Client: The target is a replication factor C C-terminal domain-containing protein from Peronosporaceae: MTDGGFQAILRLGQGDMRRILNILQATSMAHDVVDEANVYLCTGNPLPKDVEAITHWLFNESFPVAVRKCAEMQKLKGYATSDILQDVYRYTTELELPPRCRMYLYDELAKLEHRLANGTTEELQLASLVAVFAIAREQMADAVAVSSAA

The starting design is a 68-residue minibinder: MISAEQIKKFIEEAKRLGLKPLNAEVISSSVNGYSAIVGEFEDEDGDKVISMQMFKDDDEVIDEAEIR

Predicted starting complex, target first:
Amino acid sequence: MTDGGFQAILRLGQGDMRRILNILQATSMAHDVVDEANVYLCTGNPLPKDVEAITHWLFNESFPVAVRKCAEMQKLKGYATSDILQDVYRYTTELELPPRCRMYLYDELAKLEHRLANGTTEELQLASLVAVFAIAREQMADAVAVSSAA
Amino acid sequence: MISAEQIKKFIEEAKRLGLKPLNAEVISSSVNGYSAIVGEFEDEDGDKVISMQMFKDDDEVIDEAEIR
Repeated sequence: MTDGGFQAILRLGQGDMRRILNILQATSMAHDVVDEANVYLCTGNPLPKDVEAITHWLFNESFPVAVRKCAEMQKLKGYATSDILQDVYRYTTELELPPRCRMYLYDELAKLEHRLANGTTEELQLASLVAVFAIAREQMADAVAVSSAA
Repeated sequence: MISAEQIKKFIEEAKRLGLKPLNAEVISSSVNGYSAIVGEFEDEDGDKVISMQMFKDDDEVIDEAEIR
């Protein structure tokens, strides 16, 4: 088992030893080596690099470009919108964001997760995810502008 | 807050362009006046179309987009 594989299992297991051991067992039975790629392939979770790319697009690309890029990644890799949402949420917890922006994002991401569970389409929720972040960018731009004017 | 009249106007504009409305969602910042409408539509061929309008202060359109 590689160091990358070990860290992936710990990250996905989130302190649950039963889940950690289940992931390890499943990955080792399916693949010759337990490495990061094989752990994520076995569990179906989005790769950390892909989550980083999606999150970058959400913060930096225009609405239509971000929707297209995220949709293309999703189609190519087979990621569910719910998995993308969960991993984007986790990624944002590690970022240094203004507290008001963080509160806004957490509220809206929770609403998106609820709507996905209640049978709205994945296309609408992916687009809504992008819109949530487009609004977040406007909020952060306003905060900078207000500080500069003072 | 985006009003019912703003949502109706958003949907009616799409219908004037030949799109069939399927669903829409409103996103509002609790902290300031930014909001957005995201709509799911169907064109004449049955293909999905996503449309978005972003507002400031409940009335000023500051961004629009459409994805086919």

How does it sit?

Consultant: It lays four strands across the target's helices, covering Phe63, Leu124 and Ile135, with charged target residues around the rim. All structures and effects here come from comparing computed models, not from measurement.

Client: What do the binder mutations E25R, Y34F and A36E do? Glu25 pairs with target Arg115, Tyr34 hydrogen-bonds to target Asp142, and Ala36 grazes target Ile135.

Consultant: Predicted affinity is far lower, and no reliable binding mode emerges. Arginine may repel target Arg115, though the three effects can't be separated.

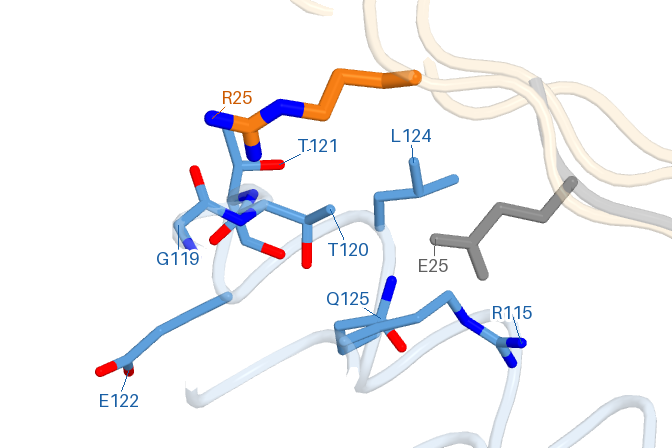
E25R near target Arg115 and Gln125, with the old side chain gray, the new one orange and target residues blue. Each close-up shows one of several predicted models, with close polar atoms joined by dashes; the discussion ignores those that don't recur across predictions.

Client: What about E25M, S29R and A36I? Binder Glu25 also hydrogen-bonds to target Gln125 and Ser128, as binder Ser29 does to target Gln139.

Consultant: This variant ranks far worse. The binder shifts: its Ile36 reaches target Phe63, but Met25 has no lasting partner and Arg29 only brushes target Tyr104. Losing those polar anchors probably hurts.

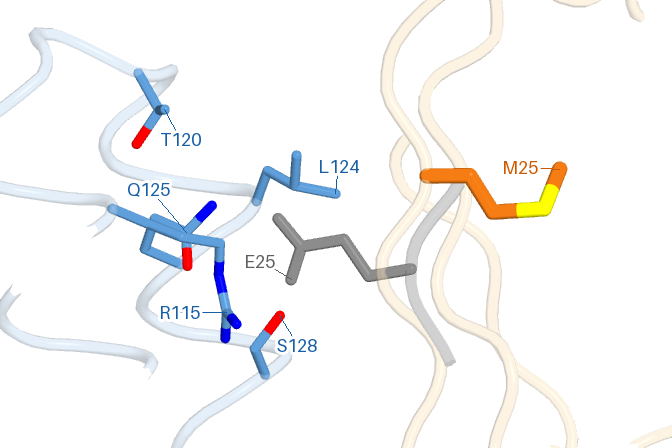
E25M beside target Arg115, Gln125 and Ser128.

Client: And S29N, V31E and Y34R? Binder Val31 rests against target Arg100, and binder Tyr34 against target Ile135 and Glu138.

Consultant: That comes out ahead in the prediction and becomes the parent sequence. Glu31 forms a salt bridge with target Arg100, and Arg34 with target Glu138. Asn29 keeps the bond to target Gln139 and adds contact with Ile135. Matching the rim's charges plausibly helps, though no mutation is isolated.

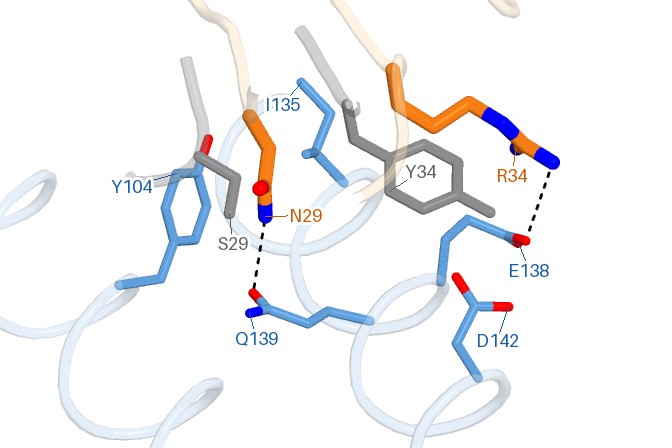
Y34R and S29N among target Tyr104, Ile135, Glu138 and Gln139.

Client: How do E25Q, E40L and K48L fare? Glu25 and Lys48 pair with target Arg115 and Glu123 respectively, and Glu40 hydrogen-bonds to target Thr121.

Consultant: Computed binding is about level, so the parent sequence stays. Gln25 retains the hydrogen bonds to target Gln125 and Ser128, while the leucines lie against target Thr121, Leu124 and Glu123. Their packing may offset the lost salt bridges.

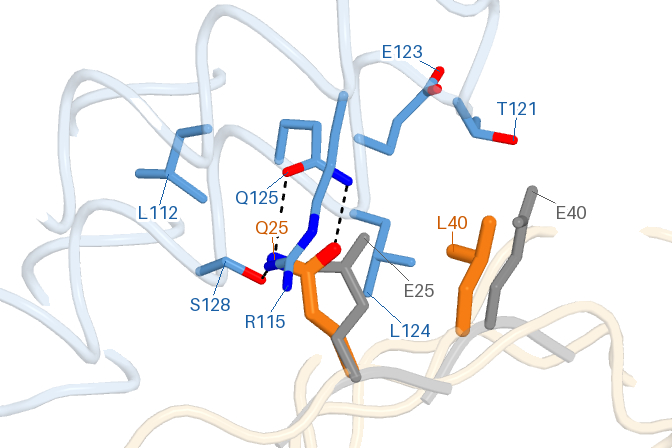
E25Q and E40L with target Arg115, Thr121 and Leu124.

Client: What of A36Q, V38A and E64T? Val38 sits on target Leu124, while Ala36 skims target Ala131 and Glu64 skims target Pro64.

Consultant: Computed binding goes down sharply. Gln36 presses on target Ala131, Ala38 hardly reaches target Leu124, and binder Glu25 loses its salt bridge. Redistributing bulk along this strand may unseat its neighbor.

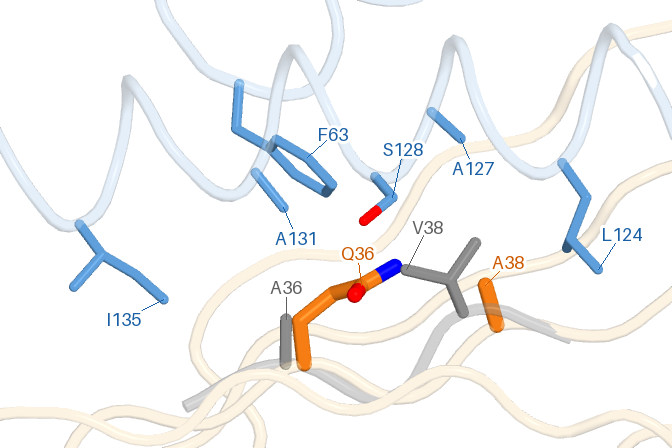
A36Q and V38A facing target Leu124 and Ala131.

Client: Consider S35H, E64I and I67F. Binder Ile67 contacts target Val67 and Ala71; the other two make only glancing contact.

Consultant: The set is computed to be strongly unfavorable. Phe67 adds target Arg68, His35 stays marginal, Ile64 has no stable contact, and binder Ser28 loses a backbone hydrogen bond to target Tyr104. These changes don't explain so large a drop.

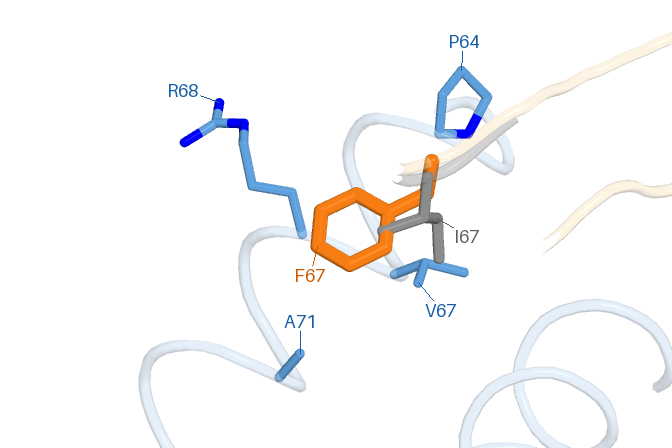
I67F near target Val67, Arg68 and Ala71.

Client: And I27M, M54N and A65E? Ile27 lies on target Ser128, Val132 and Ile135, while Met54 and Ala65 both touch target Phe63.

Consultant: The variant comes out far behind in the prediction. Met27 keeps those contacts and Glu65 pairs with target Arg68, but Asn54 leaves target Phe63 and scarcely meets Ile135. A new salt bridge may not repay lost hydrophobic cover.

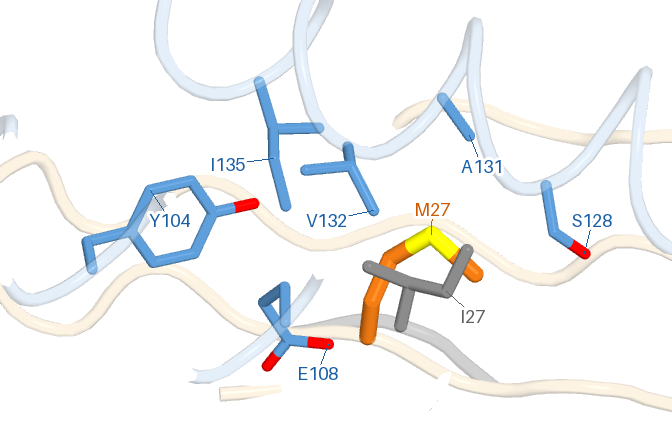
I27M against target Ser128, Val132 and Ile135.

Client: What happens with E25G, I27L and I50Y? Glu25 holds target Arg115, Ile27 covers target Val132, and Ile50 touches target Glu123.

Consultant: It ranks far worse, with no dependable placement. Glycine removes the side-chain bonds and tends to weaken strands, which could contribute.

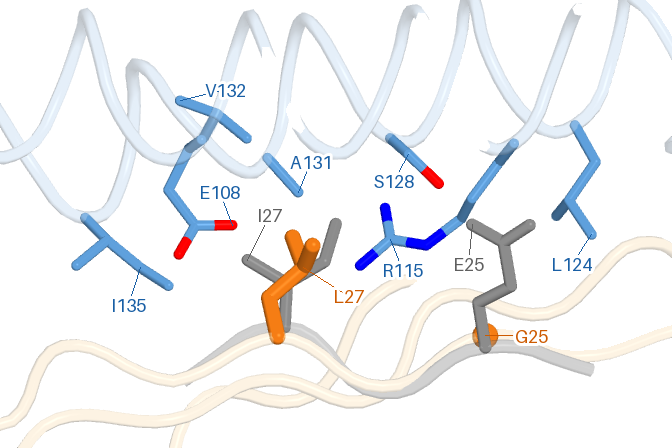
I27L and E25G near target Arg115, Ser128 and Val132.

Client: How about N32A, K48L and I67V? Asn32 bonds to the backbone of target Ile135, Lys48 pairs with target Glu123, and Ile67 touches target Val67 and Ala71.

Consultant: Predicted affinity is higher, and this becomes the parent sequence. Ala32 meets target Gln139, Leu48 lies along target Glu123, and binder Val67 settles on target Phe63, Pro64 and Val67. The smaller valine may fit that patch better, but the gain belongs to the trio.

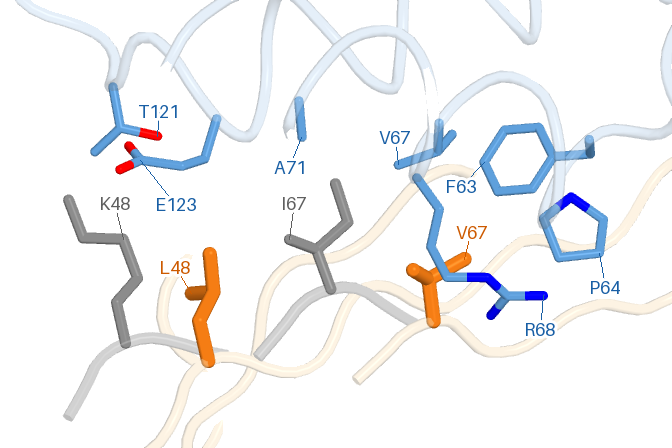
I67V and K48L with target Phe63, Pro64, Val67 and Glu123.

Client: What about M1S, E25Q and I27V? Met1 has no regular partner, Glu25 pairs with target Arg115, and Ile27 spans target Ser128, Ala131, Val132 and Ile135.

Consultant: It ranks about the same and isn't kept. Gln25 again preserves the hydrogen bonds, suggesting the charge is dispensable. Val27 touches only target Val132, but its strand-friendly branching may suffice.

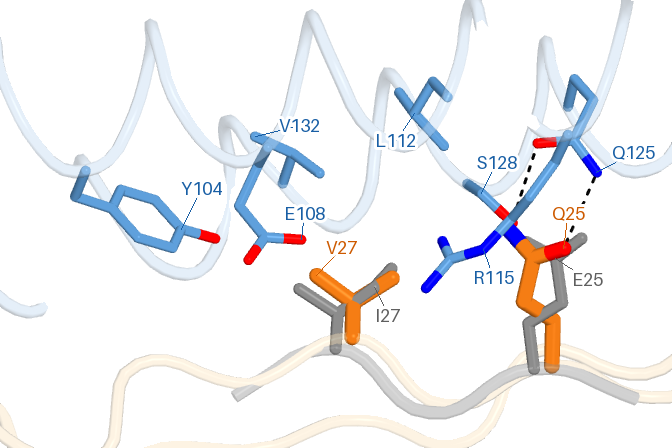
E25Q and I27V beside target Gln125, Ser128 and Val132.

Client: And A36G, L48E and I62W? Leu48 lies on target Glu123; Ala36 and Ile62 just brush target Ile135 and Glu138.

Consultant: Computed binding goes down steeply, and the binder's position is uncertain. Glu48 might repel target Glu123, and glycine might loosen the sheet.

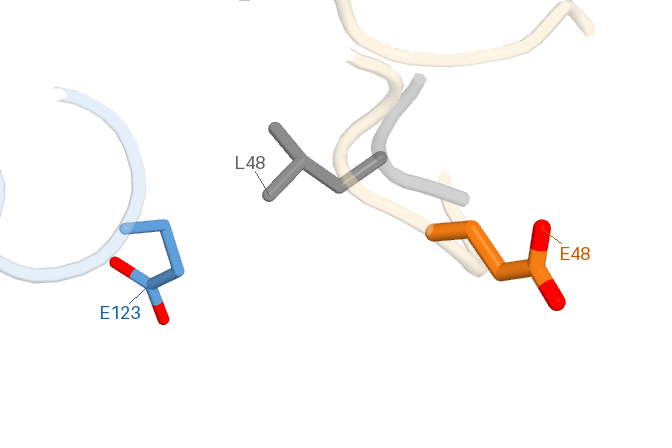
L48E next to target Glu123.

Client: What do N23W, I27N and E31Q do? Asn23 touches target Leu124, Ile27 covers target Val132, and Glu31 pairs with target Arg100.

Consultant: They are computed to be highly unfavorable, leaving no trustworthy arrangement to inspect. A polar amide on a hydrophobic patch and a lost charge pair are plausible costs.

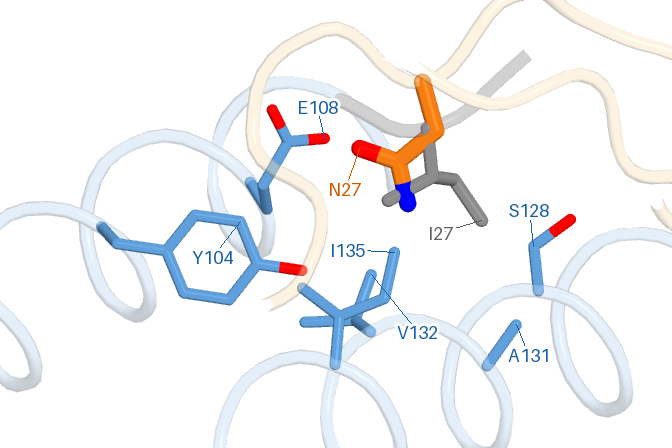
I27N near target Ala131, Val132 and Ile135.

Client: Consider E25S, E31D and R34S. The old residues form salt bridges with target Arg115, Arg100 and, for binder Arg34, both Glu138 and Asp142.

Consultant: Predicted affinity is lower. Ser25 hydrogen-bonds to target Arg115 and Ser128, but Asp31 and Ser34 make only faint contact. The shorter side chains seem unable to sustain the rim's salt bridges.

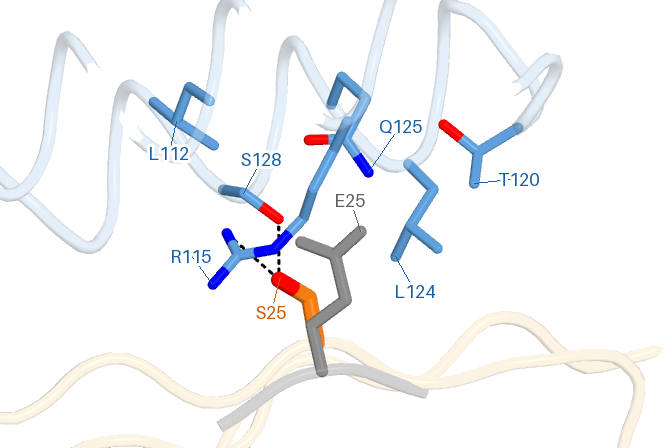
E25S with target Arg115, Leu124 and Ser128.

Client: How do I27W, S35A and I62R fare? Ile27 sits over target Ala131 and Val132; Ser35 and Ile62 graze target Ile135 and Glu138.

Consultant: They come out far behind in the prediction. Trp27 reaches target Glu108, Lys111 and Leu112, Arg62 finds no steady partner, and binder Ile50 and Ala65 leave target Phe63. The large ring may tilt the sheet.

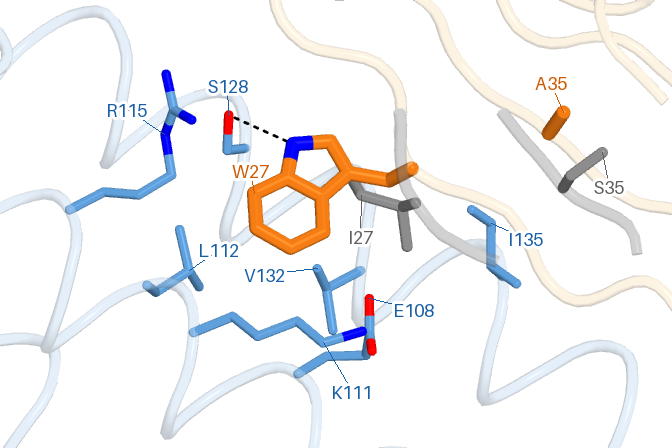
I27W and S35A among target Glu108, Lys111, Leu112 and Ile135.

Client: And I27L, E40D and I50P? Ile27 reaches target Ile135, Glu40 bonds to target Thr121, and Ile50 covers target Phe63 and Ala127.

Consultant: This variant ranks much worse. Leu27 loses target Ile135, Asp40 approaches the like-charged target Glu123, and Pro50 moves to target Val67. Charge repulsion and a strand-breaking proline are likely liabilities.

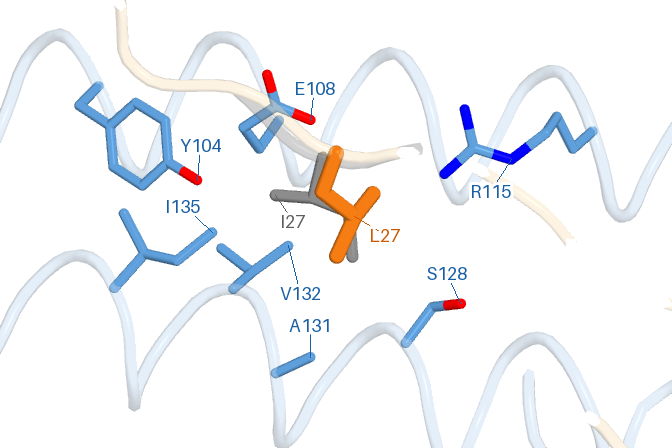
I27L facing target Ala131, Val132 and Ile135.

Client: What about S28E, E40L and M54F? Ser28 skims target Tyr104, Glu40 bonds to target Thr121, and Met54 lies on target Ala134 and Ile135.

Consultant: Predicted affinity is essentially unchanged, so the parent sequence stays. Glu28 remains peripheral, Leu40 keeps the packing without the hydrogen bond, and Phe54 adds target Ala131. Preserved packing may be enough.

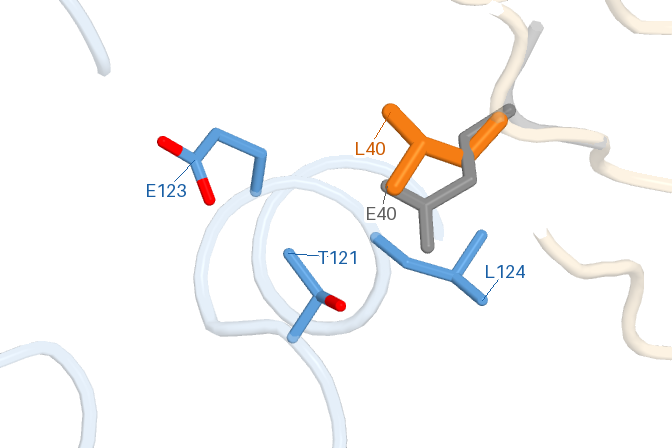
E40L beside target Thr121, Glu123 and Leu124.

Client: Which design ranks best overall?

Consultant: The one carrying S29N, V31E, N32A, Y34R, K48L and I67V, whose interface is confidently predicted: MISAEQIKKFIEEAKRLGLKPLNAEVISNSEAGRSAIVGEFEDEDGDLVISMQMFKDDDEVIDEAEVR

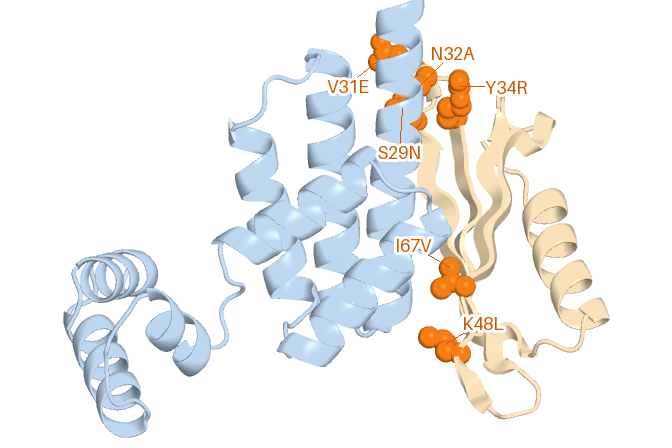
The final complex, with the target pale blue, the binder pale orange and side chains changed from the start as orange spheres.

Client: So what does this target want from a binder?

Consultant: The predictions favor an intact sheet with a hydrophobic center. That means binder Ile27 or valine over target Val132, binder Val38 on target Leu124, and methionine or phenylalanine at 54 on target Ile135. Binder Ile50, Met52, Ala65 and Val67 gather around target Phe63.

At the rim, they favor long, complementary side chains: binder Glu31 for target Arg100, binder Arg34 for target Glu138 and Asp142, and glutamate or glutamine at 25 for target Gln125 and Ser128.

Because the mutations came in groups, the cautions are inferences. In the binder, avoid glycine or proline in strands, replacing Ala36, very bulky or polar residues at 27, a polar residue at 54, and an acid at 48 facing target Glu123.